Nanobody design against a Kibdelosporangium carrier domain

The target was a carrier domain-containing protein from Kibdelosporangium phytohabitans, and the binder was a 119-residue nanobody. Every structure described here was modelled, and each gain, loss or tie in binding was computed rather than measured.

Target sequence: MTETLDKRVVTETVAATARMICAEQPDVPEPNSVADLDSFSMVQIILELENIYHVRLLESLEEFDGAEFSELADIIVESAARNQNMG

Starting nanobody: QVQLVESGGGLVQAGGSLRLSCAASGITSILQAMGWYRQAPGKERELVAGIRLSDGNTYYADSVKGRFTISRDNAKNTVYLQMNSLKPEDTAVYYCAAYSKRGRLRRYWGQGTQVTVSS

The site centred on a target helix bearing Ser39, Phe40, Met42, Val43, Gln44 and Leu47. It was flanked by Gln25 and Asp38 and by an acid-rich stretch from Glu59 to Asp65. Residues are numbered sequentially along each chain, not by an antibody scheme, and all mutations were in the binder. The starting nanobody served as the first lead.

1. D55I replaced a CDR2 aspartate that only grazed target Pro26. The mutation was expected to hurt and was dropped. The variant could not be placed reliably on the target, and the loss of so faint a contact did not explain why.

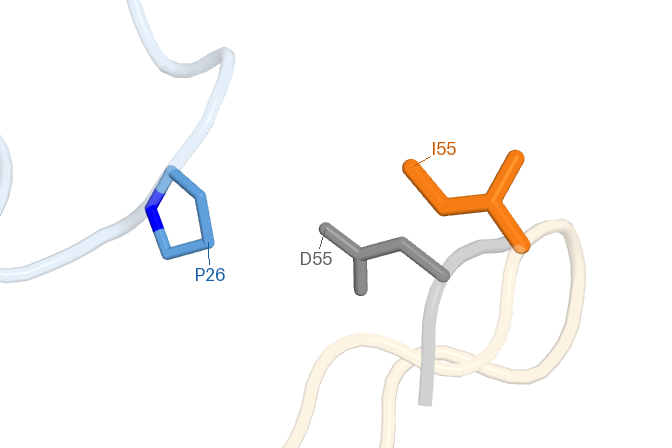
D55I near target Pro26, with the old side chain in gray, the new one in orange and target residues in blue. Dashes in these pictures mark polar contacts in a single prediction; the description keeps to bonds found in a majority of the models.

2. K101Y, R104S and L105P changed CDR3 together. Lys101 had hydrogen-bonded to the target backbone at Val34 and Leu37, Arg104 had formed a salt bridge with target Glu63, and Leu105 had rested on target Ser39 and Val43. The modelled interaction got weaker, and the current lead stayed. No dependable binding arrangement emerged. Removing two positive charges while constraining the loop with proline may have been too much, but the effects could not be separated.

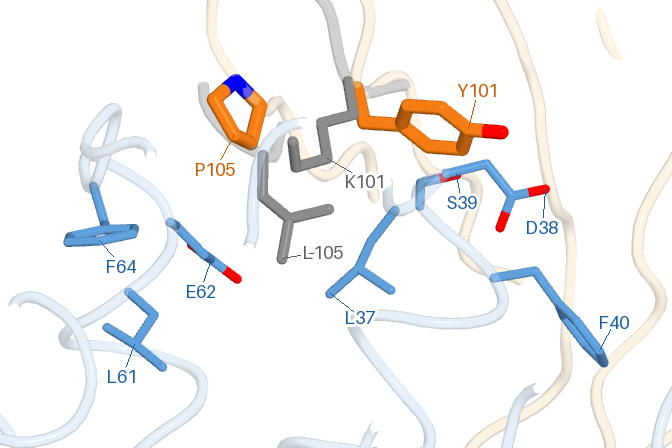
K101Y and L105P overlaid on the earlier pose, with target Leu37, Ser39, Phe40 and Glu62.

3. A33T, R52Y and K101I came next. Binder Ala33 and Arg52 had both touched target Phe40, and Arg52 had also hydrogen-bonded to target Gln25 and Ser41 and paired with Asp38. Lys101 had bonded to the target backbone. The combination was expected to hurt and was not kept. Its position on the target was uncertain, plausibly because tyrosine and isoleucine could not reproduce those charged and polar links.

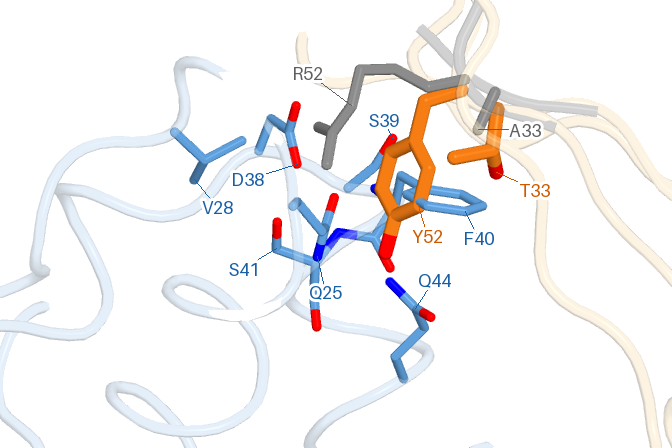
R52Y and A33T overlaid on the earlier pose, with target Gln25, Asp38, Phe40 and Ser41.

4. G50Q added a side chain to a CDR2 position that had scarcely reached target Phe40. The modelled interaction got stronger, and this design became the current lead. Gln50 hydrogen-bonded to the backbone of target Phe40 and lay against Phe40 and Val43, while binder Asn57 also gained contact with Phe40. The glutamine probably filled unused space beside the helix.

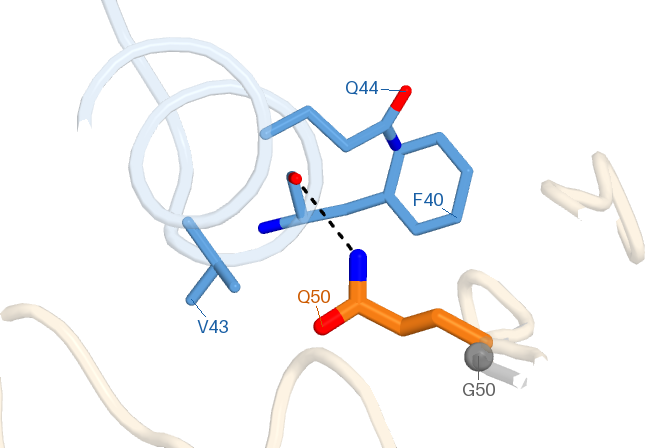
G50Q beside target Phe40, Val43 and Gln44.

5. K101Y and R107M replaced the lysine bonded to the backbone of target Val34 and Leu37 and an arginine that touched target Leu58 and paired with Glu59. The modelled interaction held about level, so the lead was retained. Tyr101 lay against target Leu37 and Ser39, and Met107 kept the Leu58 contact. New contacts, including binder Tyr37 with target Leu58 and binder Gln50 with target Gln44, may have offset the lost polar bonds. Tyr101 could evidently be accommodated, at least in this setting.

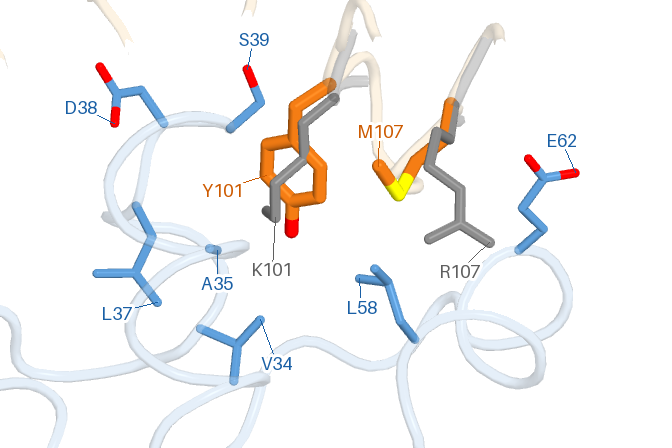
K101Y and R107M with target Val34, Leu37, Ser39 and Leu58.

6. Y59Q exchanged a CDR2 tyrosine that lay across target Phe40 and Gln44. It was expected neither to help nor to hurt and was not carried forward. Gln59 kept only the Gln44 contact, while binder Arg107 picked up target Glu62. The ring seemed dispensable in this lead, perhaps because binder Gln50 and Asn57 also covered Phe40.

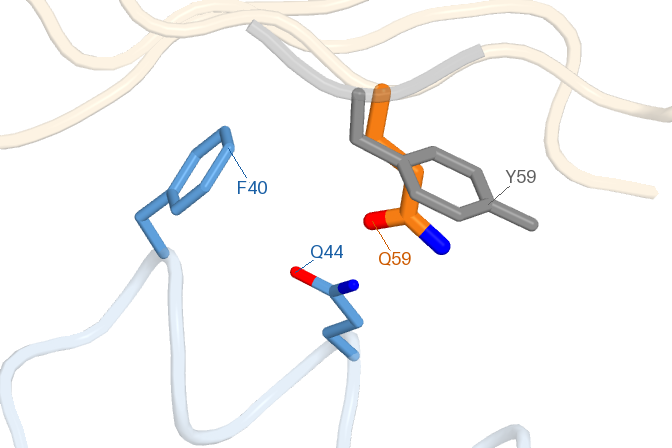
Y59Q beside target Phe40 and Gln44.

7. N57G and S100H altered an asparagine that hydrogen-bonded to target Gln25 and touched Phe40, and a serine at the fringe of target Ser39. The modelled interaction was essentially unchanged, as was the lead. Gly57 and His100 made only glancing contacts, and binder Gln50 traded its contact with target Val43 for a hydrogen bond to Gln44. The asparagine's bond to Gln25 therefore appeared inessential.

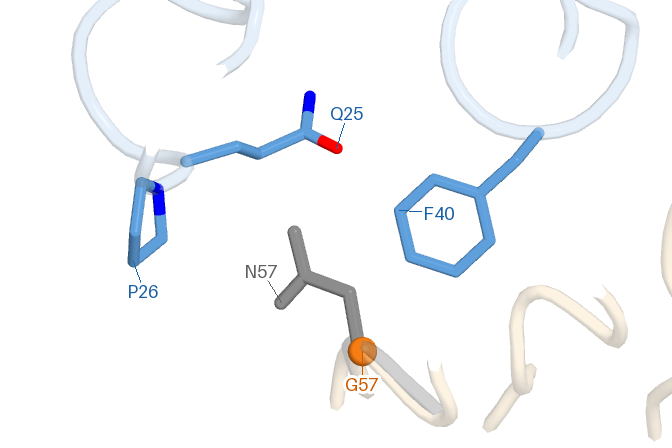
N57G near target Gln25, Pro26 and Phe40.

8. Q50Y and R104N replaced two residues that hydrogen-bonded to the target backbone, Gln50 at Phe40 and Arg104 at Glu62. The pair was expected to hurt and was set aside. Tyr50 still touched target Phe40 and Val43 but made no hydrogen bond, and Asn104 merely skimmed the acidic stretch. Either lost bond, or the missing positive charge, could have been responsible.

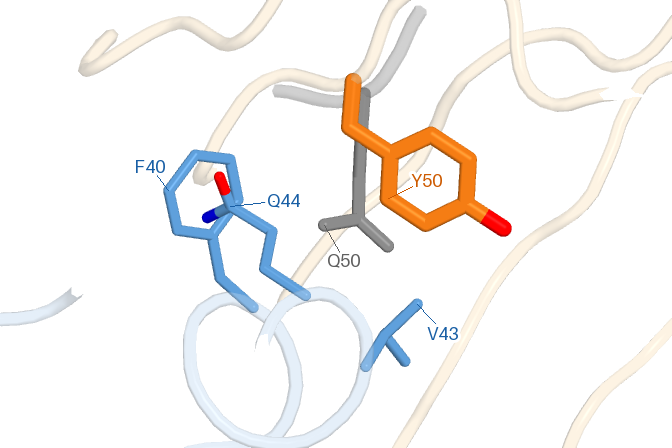
Q50Y beside target Phe40, Val43 and Gln44.

9. A33M, G103R and L105M were made together. Ala33 had touched target Phe40, Gly103 had hardly reached target Phe64, and Leu105 had rested on target Ser39 and Val43. The modelled interaction got stronger, making this the current lead. Met33 spanned target Phe40 and Val43, Met105 extended to target Met42 and Leu61, and Arg103 sat loosely near target Asp65. The flexible methionines probably covered the hydrophobic surface more fully, and the arginine suited its acidic surroundings, though no mutation was tested alone.

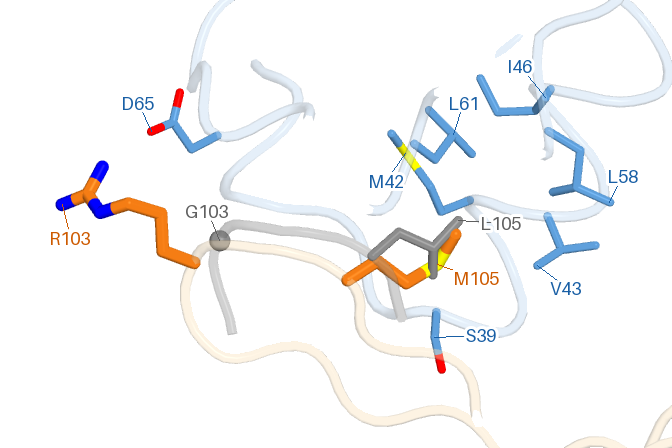
L105M and G103R with target Ser39, Met42, Val43, Leu61 and Asp65.

10. R104I changed a CDR3 arginine that now lay against target Asp65. The mutation was expected to hurt and was discarded. Ile104 made no lasting contact with the target, and binder Lys101 lost touch with target Asp38. A short hydrocarbon side chain probably lacked both the reach and the charge for this acidic edge, consistent with the setbacks in designs carrying serine or asparagine here.

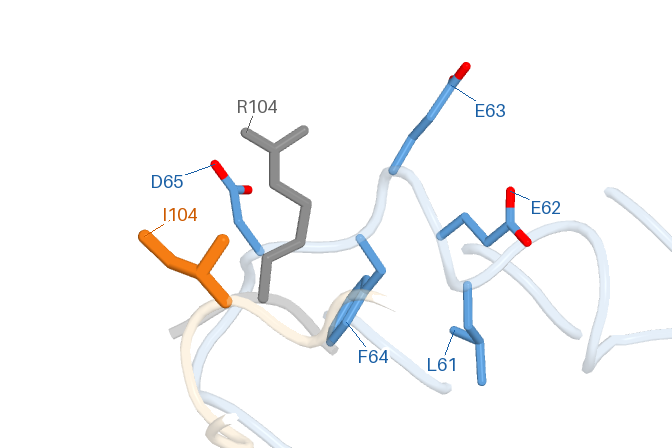
R104I beside the target stretch from Leu61 to Asp65.

11. N57S and Y59Q altered two CDR2 residues on target Phe40, the tyrosine also touching Gln44. The modelled interaction weakened, and neither mutation was kept. Ser57 stayed on Phe40 and binder Arg52 gained a hydrogen bond to target Ser41, but Gln59 reached only Gln44. Y59Q had been neutral in design 6, so the ring may have mattered more in this lead or alongside a smaller residue 57.

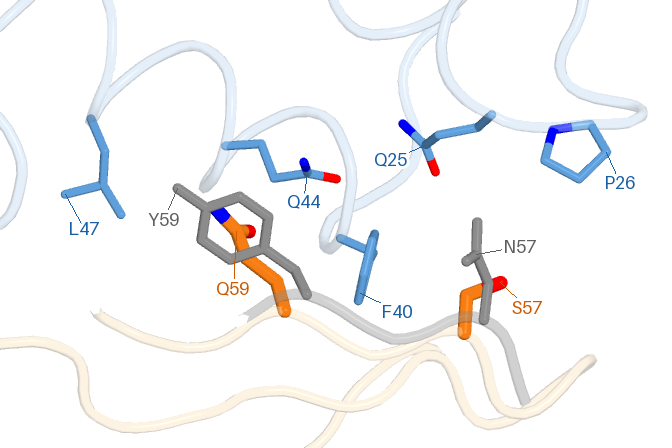
N57S and Y59Q with target Gln25, Phe40, Gln44 and Leu47.

12. Q50G and N57S restored the original glycine and shortened an asparagine that touched target Phe40. Gln50 had bonded to the Phe40 backbone and contacted target Val43. The pair was expected to help, and the design became the current lead. Gly50 made little contact, but Ser57 stayed on Phe40, binder Tyr59 reached target Leu47, binder Gln32 settled against target Ser39 and binder Arg52 bonded to target Ser41. With binder Met33 now covering Phe40 and Val43, the once useful glutamine may have become redundant or crowded.

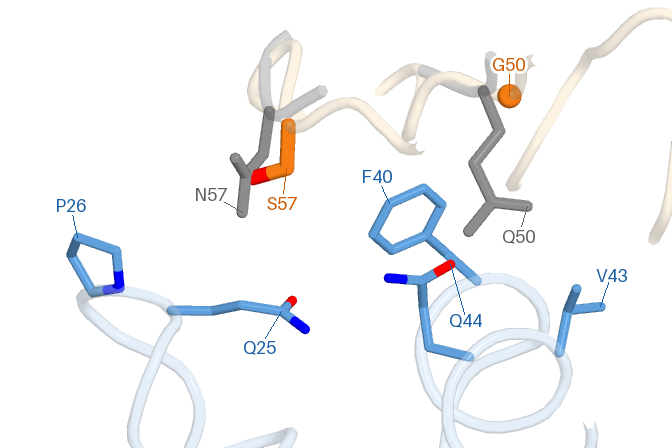
Q50G and N57S with target Gln25, Phe40, Val43 and Gln44.

13. I51L and S100Y changed residues that only brushed target Phe40 and Ser39, respectively. The modelled interaction got weaker, so the lead stood. Both replacements remained peripheral. Binder Lys101 shifted from target Leu37 toward Met42, and binder Met105 gained contact with target Val43. These small rearrangements gave no clear explanation.

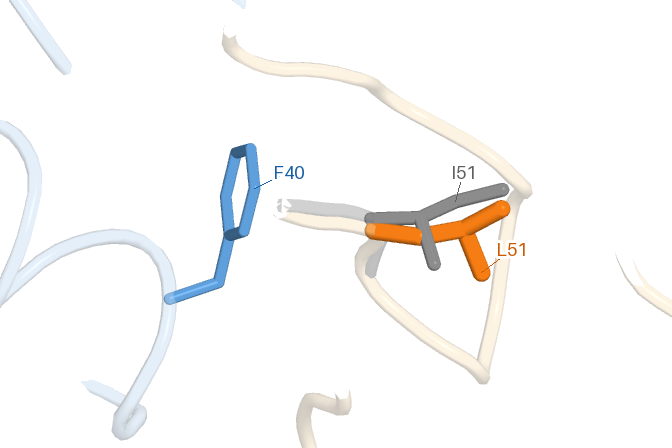
I51L near target Phe40.

14. I51F and R52T replaced the isoleucine at the margin of target Phe40 and the arginine linked to target Gln25, Asp38, Phe40 and Ser41. This design was expected to hurt a great deal and was dropped. No credible complex was obtained. Threonine was probably too short, as well as uncharged, to maintain the arginine's network, echoing design 3, although the bulky Phe51 could also have disturbed CDR2.

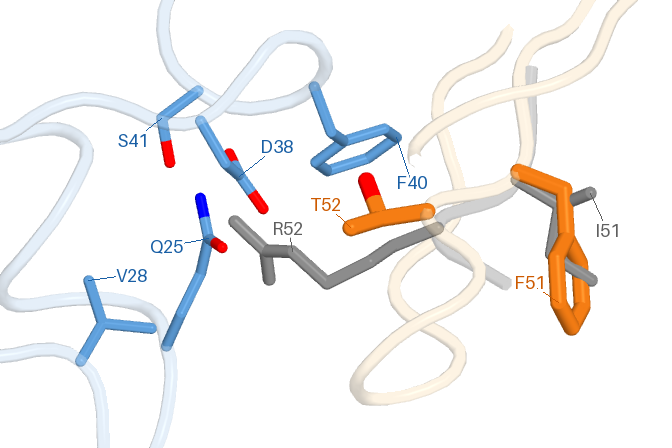
R52T and I51F overlaid on the earlier pose, with target Gln25, Asp38, Phe40 and Ser41.

15. Y59F, Y99H and S100A were combined. Tyr59 had covered target Phe40, Gln44 and Leu47, Tyr99 had rested on target Ser39 and Val43, and Ser100 had grazed Ser39. The modelled interaction became much weaker, and the lead was retained. Phe59 kept the tyrosine's contacts and added Val43, whereas His99 and Ala100 hardly met the helix. Hydrogen bonds from binder Arg52 to target Ser41 and from binder Arg107 to the target Glu59 backbone disappeared. Losing the Tyr99 ring was a plausible cause, but it was not isolated.

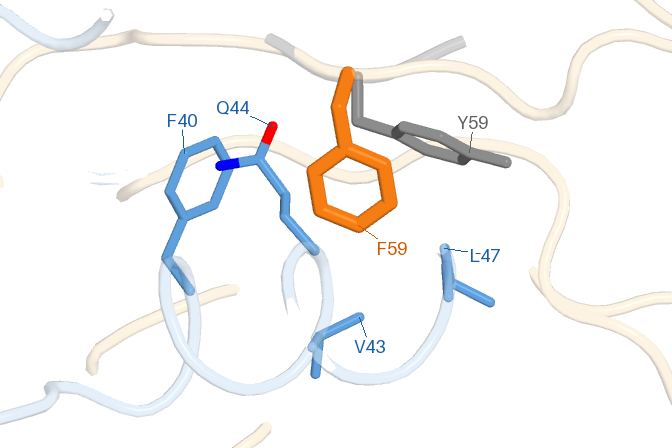
Y59F with target Phe40, Val43, Gln44 and Leu47.

16. Q32N and I51T shortened a CDR1 glutamine and replaced the isoleucine near target Phe40. Gln32 had touched target Asp38 and hydrogen-bonded to both the side chain and backbone of Ser39. A much weaker modelled interaction ruled the pair out. Asn32 actually added hydrogen bonds to target Asp38 and the Phe40 backbone, but binder Lys101 lost its bonds to the backbone of target Val34 and Leu37. The shorter amide may have drawn the binder into a less favorable position, or the still peripheral Thr51 may have unsettled CDR2.

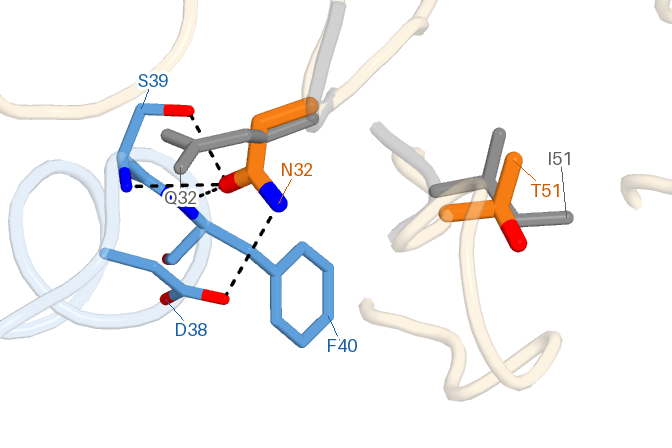
Q32N and I51T with target Asp38, Ser39 and Phe40.

17. Y59L put leucine in place of the tyrosine spanning target Phe40, Gln44 and Leu47. It was expected to hurt and was not adopted. Leu59 touched only Phe40. Elsewhere, binder Trp109 gained a hydrogen bond to target Glu62 while binder Arg107 lost one. In this lead, hydrophobicity alone seemed insufficient without the ring's reach along the helix.

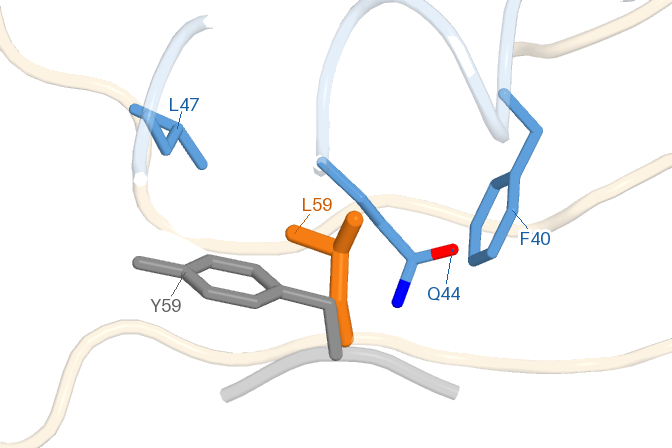
Y59L with target Phe40, Gln44 and Leu47.

18. Q32Y replaced the glutamine that lay against target Asp38 and hydrogen-bonded to Ser39. The modelled interaction weakened sharply, leaving the current lead in place. The variant found no convincing position on the target. A large ring probably could neither fit at the start of the helix nor reproduce the amide's hydrogen bonds.

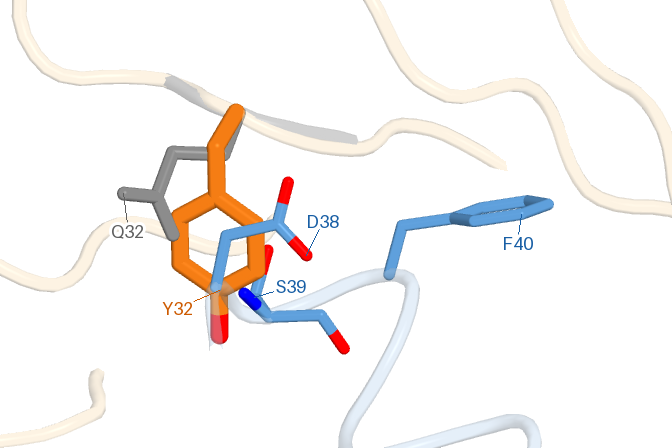
Q32Y overlaid on the earlier pose, with target Asp38, Ser39 and Phe40.

19. G50S, Y59R and R106S changed a glycine close to target Phe40, the tyrosine on target Phe40, Gln44 and Leu47, and an arginine that brushed target Glu62. The set was expected to hurt and was not kept. Ser50 added little, Arg59 touched only Gln44, and Ser106 had no persistent contact. Binder Arg107 also lost hydrogen bonds to target Glu59 and Glu62. Reduced cover on the helix and less positive charge in CDR3 may both have contributed.

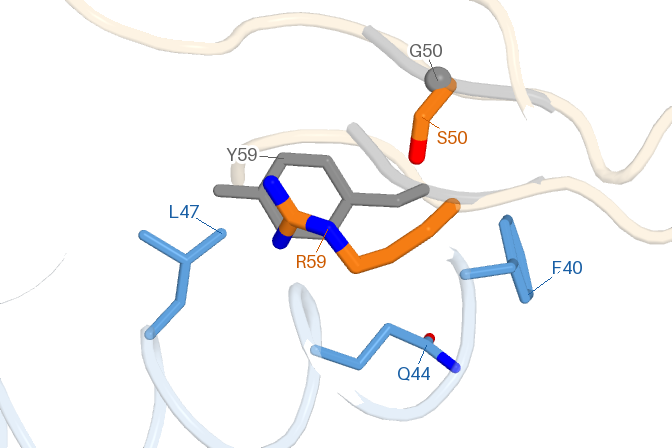
Y59R and G50S with target Phe40, Gln44 and Leu47.

Design 12 was the best overall, differing from the start by A33M, N57S, G103R and L105M. Its modelled interaction was much stronger than the starting nanobody's, and its predicted interface was of moderate confidence.

Final nanobody: QVQLVESGGGLVQAGGSLRLSCAASGITSILQMMGWYRQAPGKERELVAGIRLSDGSTYYADSVKGRFTISRDNAKNTVYLQMNSLKPEDTAVYYCAAYSKRRRMRRYWGQGTQVTVSS

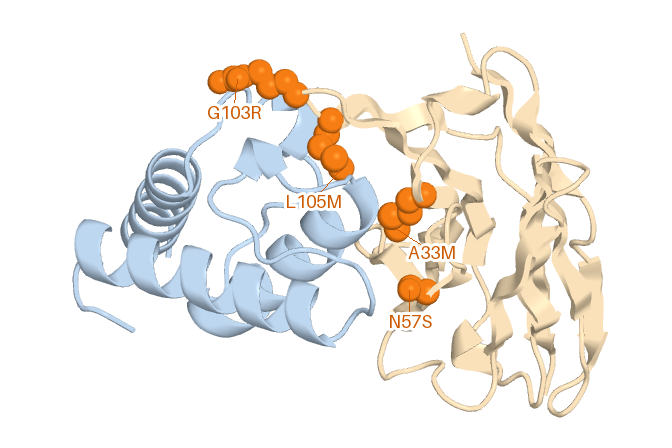
The final complex, with the target in pale blue, the binder in pale orange and side chains that differ from the start as orange spheres.

The predictions favored broad, flexible hydrophobic cover on the target helix. Binder Met33 covered target Phe40 and Val43, and binder Met105 reached target Met42 and Leu61. Tyrosines at binder positions 59 and 99 extended that cover from target Ser39 to Leu47. Once the methionines were present, glycine at 50 with serine at 57 was preferred.

Around that patch, the predictions favored long polar side chains. Binder Gln32 bonded to target Ser39, and binder Arg52 linked target Gln25, Asp38 and Ser41. Binder Lys101 held the backbone of target Val34 and Leu37, although one design tolerated its loss. On the acidic edge, binder Arg103 and Arg104 paired with target Asp65 in the final model, and binder Arg107 with target Glu62.

The predictions argued most directly against tyrosine at binder position 32, leucine at 59, and isoleucine at 55 or 104. Replacing Ile51, Arg52 or Tyr99 also accompanied weaker modelled binding, but only in combinations, so those warnings were less certain.